Engineer: The target is a TerB family tellurite resistance protein from Polyangiales, possibly a single domain of it. Which site are we looking at?

Analyst: A short strand, the loop leading into it, and the neighboring helices. None of these binders has been made or tested, so structures and outcomes alike are computed.

Engineer: The target sequence is: MNLSKASFLALAAIGWVDGSLQKPEATGLLRAAKEAGVTGADLAEVEKATQNKIALDAVDVSGLSTWDQVVTYALASWLASVDGVVSSDEHESLGKLGDKLGLDKALRTRAATAANDIACLPEGGRPERFDFQKLIARLKEKLPQVASPRAAT

The starting design, an 89-residue minibinder, is: QKKIYKIYVVLLEGNIILNYFVGGKPQTIKVKKKNKKELEEIKKELKEILEKENPPYYLIEDDDSIAIFVESKKVAKKLVEKAIKKLKR

A model of the two together, with the target as the first chain:
């Protein structure tokens, strides 16, 4: 999995929409950033965003490919359910992220169901054991045309 | 603050997995040797309950899954009970 810090800053921003970013969310977000290859100063910036409120409008996601947008949304869907409860505020936050990323409803559905599919596997219900590699493979199965570097054409 | 209850049914790797939250902790039931026909029967039965009860709900459906989010604990329990019954034997 290879994503820029922009994805993780956007995830942090939507985690703050209800006024706080909880420890399970912050831990899961940082684990995902490390698995995605975010290091050094970029990782430090993501960590700061889990500790201090950041607004979604302040995050520039314009450089994300369609594939990166789908992966970002899938991770957001996973993080929204990390404590086992999904609220109406969390559904609204996912909607705002989808709008910010420019994802249509079909892509959002595929991303969210892929995340849920992996979360249902053994160990998948434990945030510290969530298998990001299986998530990527599942997304490629659901959206093969988006996973290709040339799918955007 | 309104509570949303979740019922999620997926066919994955030849198994139907029921993941649900109707209060307390999320629960998971996995039943082996299931196929798409059996999943579609479950989907049909759950949709019939939603149609009859007509609660406020949100539904996300894919070829291999159905996720139902309802604000009614009573309806959520009915959906889970139906799903478990269909998964037995």

Analyst: Residues we name from 80 upward are the target's, and lower numbers are the binder's. Each variant is made from, and compared with, the best design so far, which we call the template.

Engineer: Take N19R, on the binder's second strand. The starting design has no reliable placement, so N19 has no known partners.

Analyst: It ranks higher and becomes the template. R19 hydrogen-bonds to the target backbone at S81 and A119 and rests against C120. Arginine's reach and multiple donors probably let it tie the two stretches together.

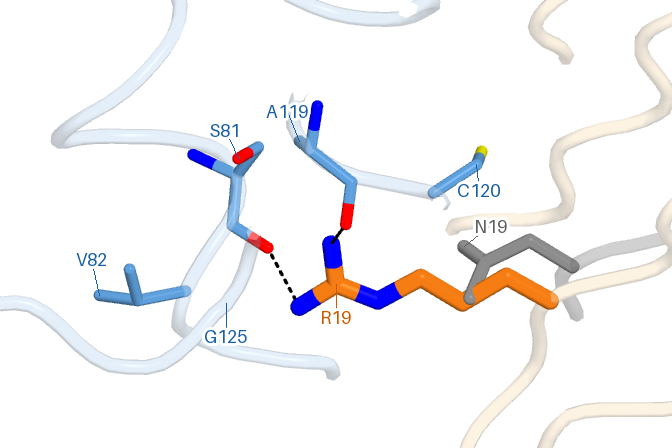
N19R near target S81, A119 and C120, with the old side chain gray, the new one orange and the target blue. Each close-up shows one of several predicted models, with close polar atoms joined by dashes; the discussion ignores those that don't recur across predictions.

Engineer: What about Q1R, F21V and T28S? Q1 contacts target S87 and hydrogen-bonds to D89, F21 covers D83 and G84, and T28 grazes C120.

Analyst: Predicted affinity is far lower, so the template stays. The binder no longer docks convincingly. Valine may be too small to cover the target loop, though any of the edits could be responsible.

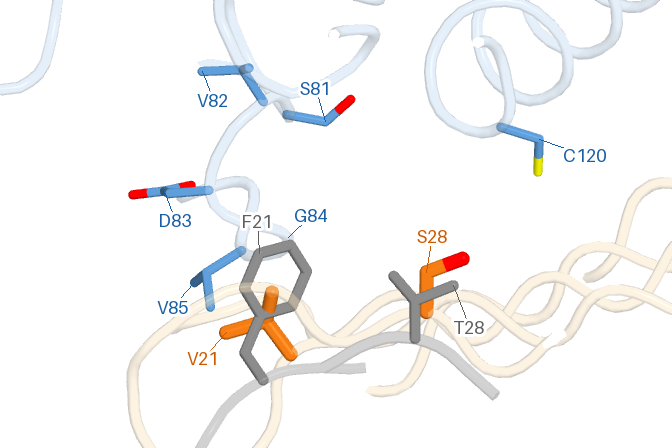
F21V and T28S beside target D83, G84 and C120.

Engineer: Next are Y8H, L12I, E61R and D62E. Y8 lies against target S81, N116 and C120, L12 touches L121, and E61 skims T109 and T113. D62 hydrogen-bonds to T113 and forms a salt bridge with K142.

Analyst: This ranks lower and is dropped. H8 bonds to D117 but leaves S81, I12 keeps L121, and R61 finds no lasting partner. E62 pairs with R110 instead, while binder D64 takes over K142. The longer acid may disturb a well-fitted polar arrangement.

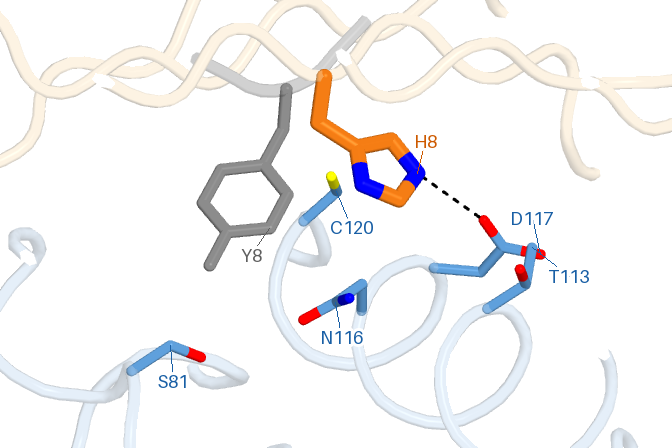
Y8H among target S81, N116, D117 and C120.

Engineer: And Q1H, K2E and K3I? Q1 meets target S87 and D89, K2 pairs backbones with S88, and K3 leans on V85.

Analyst: The predicted effect is negative, and we keep the template. H1 and E2 only brush the target, and I3 leaves V85. The backbone bond to S88 is gone, suggesting that this end of the strand pairing frays.

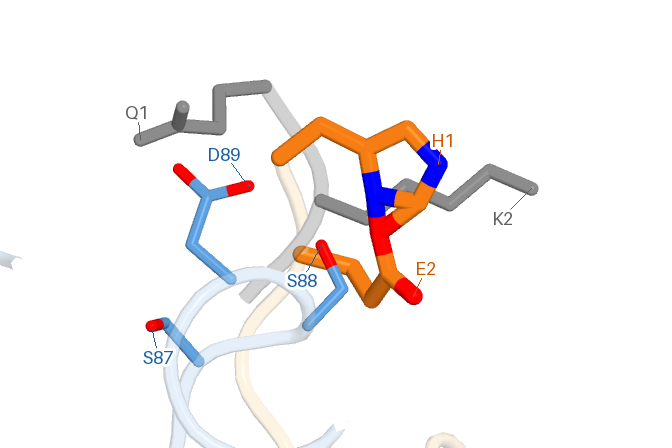
Q1H and K2E by target S87, S88 and D89.

Engineer: Consider R19S, I60V, E61D and D62Y. R19 bridges target S81 and A119, I60 sits on A112, E61 grazes T109 and T113, and D62 holds T113 and K142.

Analyst: That ranks far lower and is discarded. No dependable complex emerges. Serine lacks arginine's reach and tyrosine cannot form the salt bridge, so either loss could contribute.

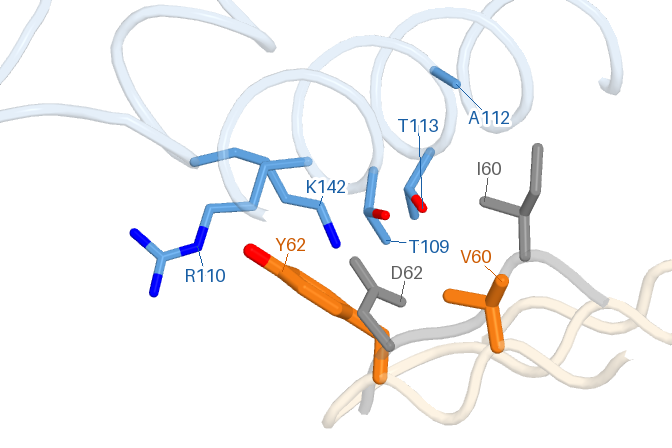
D62Y and I60V near target A112, T113 and K142.

Engineer: How do K2I, I4R, F21L and Y58F fare? K2 and I4 pair backbones with target S88 and V86. I4 also touches V86 and H91, F21 covers D83 and G84, and Y58 meets H91.

Analyst: Predicted affinity is lower, so none is kept. The backbone pairing at positions 2 and 4 survives, and F58 still meets H91. But R4 gives up isoleucine's packing and L21 reaches only G84, so a looser side-chain fit may be the cost.

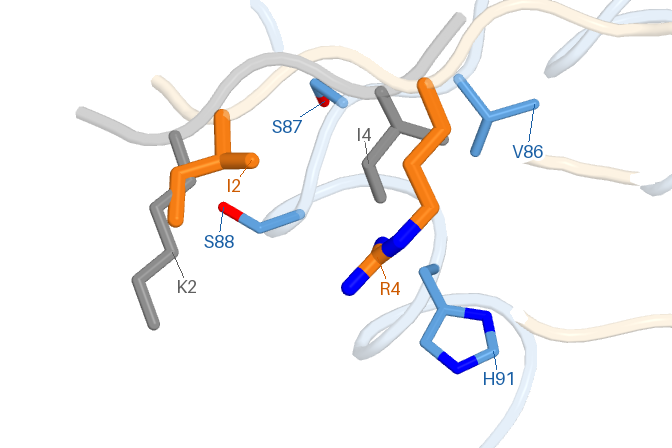
I4R and K2I along target V86, S87, S88 and H91.

Engineer: Now Q1N, K6M and I60M. Q1 contacts target S87 and D89, and I60 touches A112. K6 hydrogen-bonds to the backbone of A80 and D83, and pairs with G84.

Analyst: The predicted effect is positive, making this the template. N1 bonds to S88, and M60 spans T109 and A112. M6 loses lysine's bonds and just grazes N116. Avoiding a partly buried charge may outweigh those bonds, but the edits share the credit.

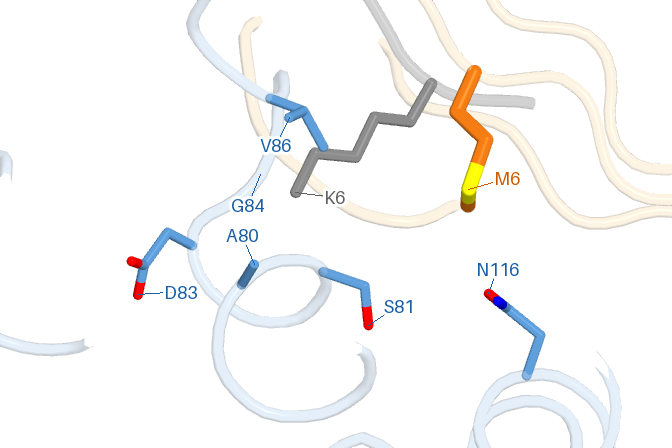
K6M near target A80, D83, G84 and N116.

Engineer: What happens with M6K, N35T and K78L? M6 lightly touches target N116, and the other two have no lasting target contact.

Analyst: The variant ranks lower, so methionine stays. K6 bonds to S81 and N116 and pairs with G84, while T35 and L78 remain off the interface. That points to position 6 without isolating it: extra hydrogen bonds may not repay stripping water from a charge.

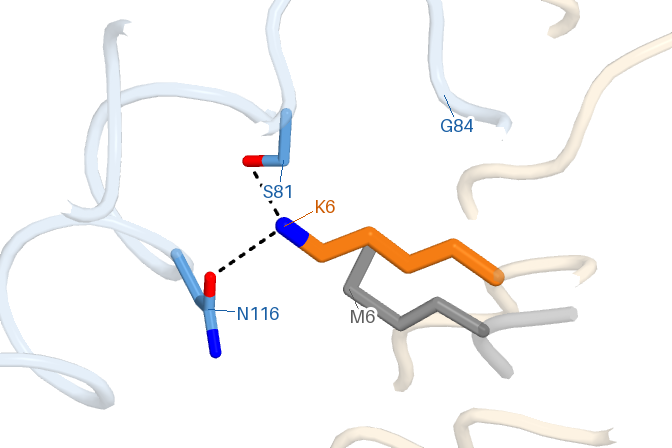
M6K with target S81, G84 and N116.

Engineer: Then K2N, R19N, M60I and F69N. K2 bonds to target S88 through its backbone, R19 lies on A119 and C120, M60 covers T109 and A112, and F69 has no regular partner.

Analyst: The predicted effect is strongly negative, and the template stands. The binder's placement becomes uncertain, as it is in the starting design, which also has N19. That fits a need for arginine, although F69N might also destabilize the fold.

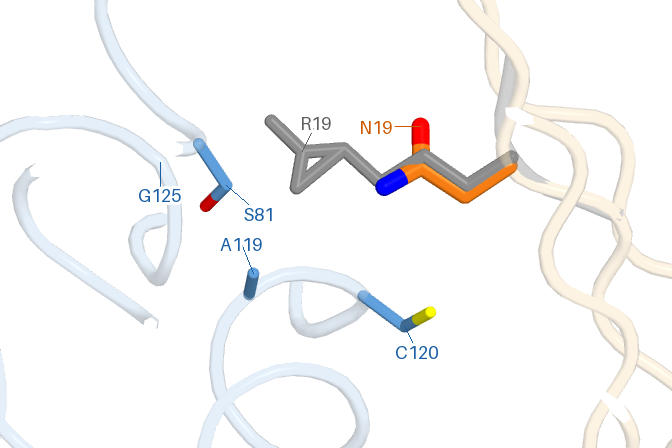
R19N in an overlay with target S81, A119 and C120.

Engineer: What of I4Q and E61Q? I4 pairs with target V86 and also contacts S87, S88 and H91. E61 skims T109.

Analyst: Predicted affinity is higher, and both carry forward. Q4 keeps the pairing and hydrogen-bonds to H91, while Q61 still only skims T109. Binder Y5 now meets V85 and M6 pairs with G84, so the strands may fit together better.

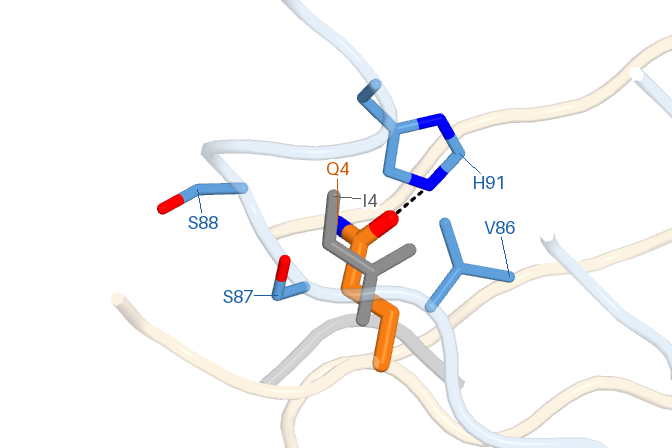
I4Q beside target V86, S87, S88 and H91.

Engineer: Take Y8W, L12F and R19Y. Y8 bonds to target D117 and the T113 backbone, and lies on N116 and C120. L12 brushes D117, L121 and R138, and R19 holds A119 and C120.

Analyst: This one ranks much lower and is set aside. The binder docks differently, with W8 at H91 and A112, F12 at T109 and R110, and Y19 at T113 and N116. The new rings probably cannot reproduce the original fit and hydrogen bonds.

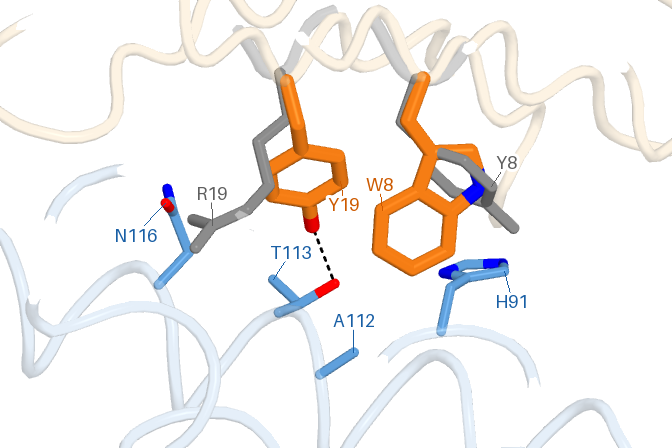
R19Y and Y8W in an overlay with target H91, A112, T113 and N116.

Engineer: And L12D alone? L12 makes only light contact with target D117, L121 and R138.

Analyst: Predicted affinity is much lower, so leucine remains. D12 has no persistent partner, not even R138. The lost contacts seem too light to explain this. Repulsion from D117 is possible, as is aspartate's poor fit in a strand.

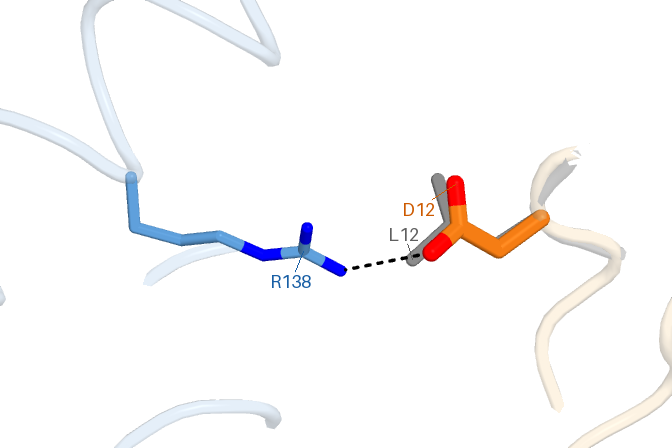
L12D in an overlay with target R138.

Engineer: Next come I17L and P26A. I17 touches target C120, and P26, on the third strand, has no stable contact.

Analyst: The pair ranks higher and joins the template. L17 keeps C120, while A26 nestles against D83 and makes a backbone hydrogen bond with it. Unlike proline, alanine has a backbone NH to donate, a plausible source of the gain. R19 also picks up the V82 backbone.

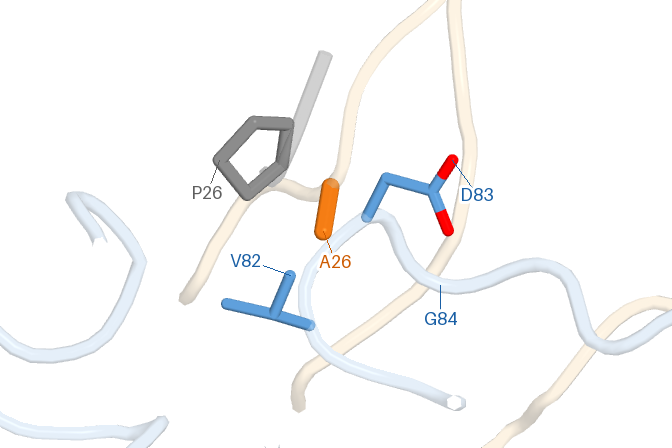
P26A at target V82, D83 and G84.

Engineer: How about K3E and A26F? K3 leans on target V85, and A26 pairs with D83.

Analyst: There is a large negative predicted effect, and neither is retained. E3 leaves V85, and F26 touches G84 without the D83 bond. Binder Y5 and M6 also lose their hold on V85 and G84. The ring may crowd the loop, or the added acid may suit this aspartate-bearing edge poorly.

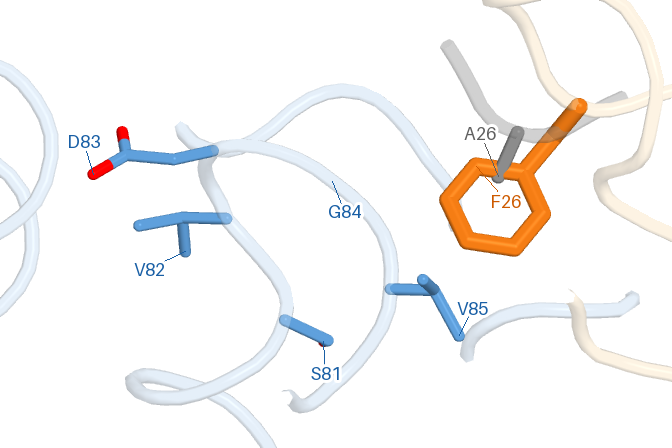
A26F near target D83, G84 and V85.

Engineer: Consider Q4I, F21Y, T28V and K30Q. Q4 now has only its backbone pairing with target V86. F21 covers G84 and V85, T28 touches C120, and K30 has no consistent partner.

Analyst: Predicted affinity is higher, and this becomes the template. I4 restores packing with V86 and H91, Y21 and V28 keep their predecessors' partners, and Q30 stays clear. With glutamine's H91 bond already gone, isoleucine may fill the space better, and valine may suit the nonpolar C120. No edit is isolated.

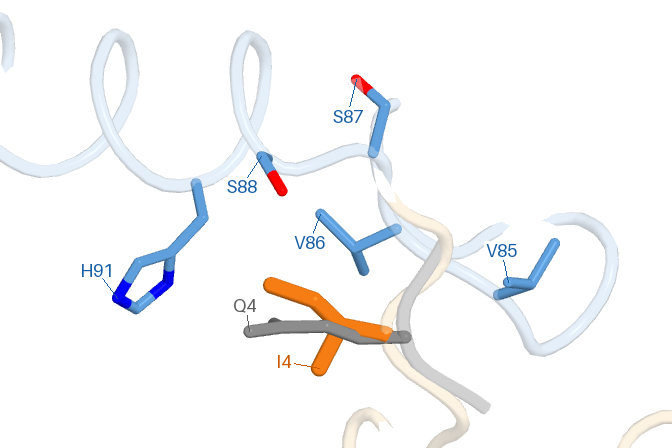
Q4I along target V85, V86 and H91.

Engineer: What about K2V, I4L and A67N? K2 and I4 pair with target S88 and V86, I4 also meets H91, and A67 grazes N116.

Analyst: It ranks far lower, leaving the template unchanged. No trustworthy docking remains to inspect. Leucine favors strands less than isoleucine does, and asparagine may crowd position 67, but the cause is unresolved.

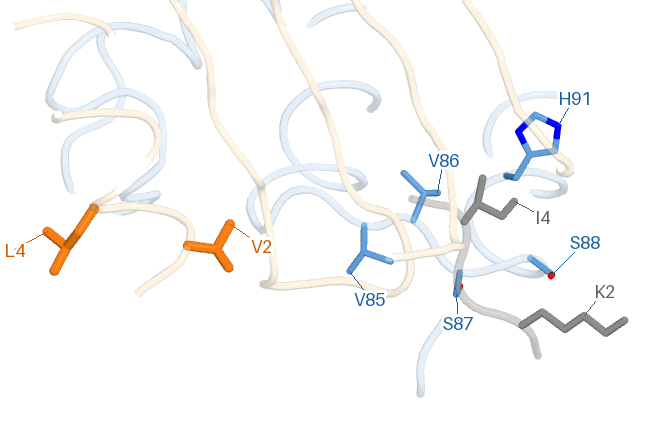
I4L and K2V in an overlay with target V86, S88 and H91.

Engineer: And Q61E? Q61 just brushes target T109.

Analyst: It ranks about the same, so we keep Q61. E61 brushes T109 too, though binder M60 loses that contact. Charge seems to matter little here, hinting that the earlier gain from I4Q and E61Q owed more to position 4.

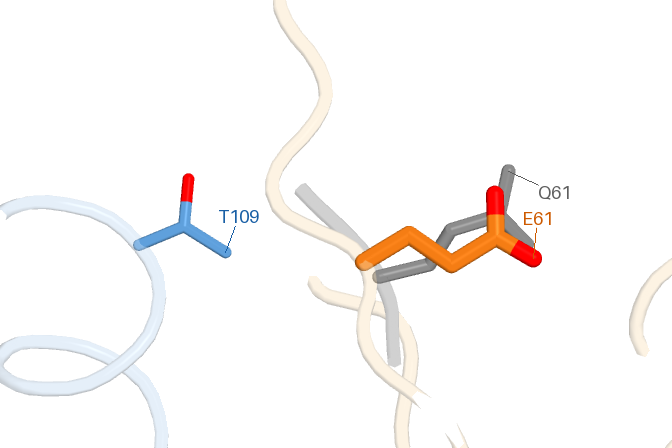
Q61E beside target T109.

Engineer: What does L11H do? L11 has no sustained contact with the target.

Analyst: Predicted affinity is essentially unchanged, and L11 stays. H11 finds no partner either, which probably explains the tolerance.

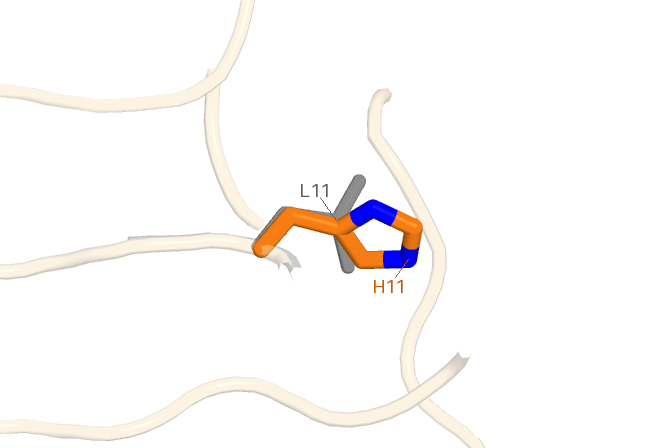
L11H, with no target residue close enough to draw.

Engineer: Which design is best overall?

Analyst: The one made with Q4I, F21Y, T28V and K30Q, which ranks far higher than the start and has a confidently predicted interface. Its sequence is: NKKIYMIYVVLLEGNILLRYYVGGKAQVIQVKKKNKKELEEIKKELKEILEKENPPYYLMQDDDSIAIFVESKKVAKKLVEKAIKKLKR

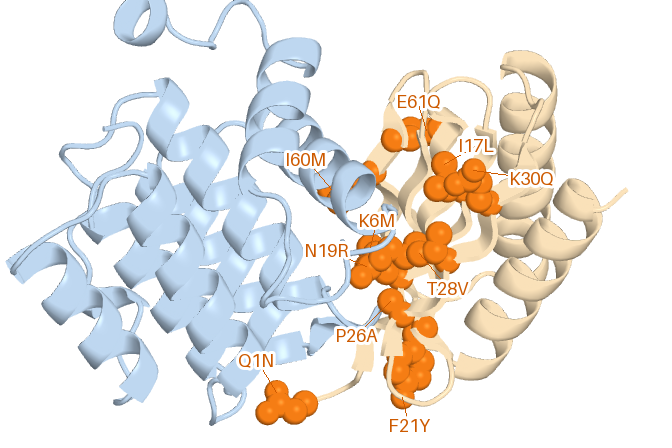
The final complex, with the target pale blue, the binder pale orange and side chains that differ from the start as orange spheres.

Engineer: So what does this target want from a binder?

Analyst: The predictions favor a binder that extends the target's strand, with binder positions 2, 4 and 6 pairing backbones with S88, V86 and G84. Isoleucine or glutamine can serve at 4 depending on its neighbors, and methionine appears preferable to lysine at 6. The target loop seems to suit an aromatic at 21 and a small residue with a free backbone NH at 26.

The best-supported side chain is arginine at 19, reaching the target backbone at S81, V82 and A119. Along the target helix, the favored design puts Y8 at T113, N116 and D117, nonpolar L17 and V28 at C120, and M60 at T109 and A112, while D62 bridges to K142. Most of these choices come from grouped edits and are less certain.

The predictions argue against aspartate in place of leucine at 12 and, more tentatively, against replacing R19, adding bulk at 8 or 26, or putting acids at 2 and 3. They also caution against choosing a residue for its hydrogen bonds alone.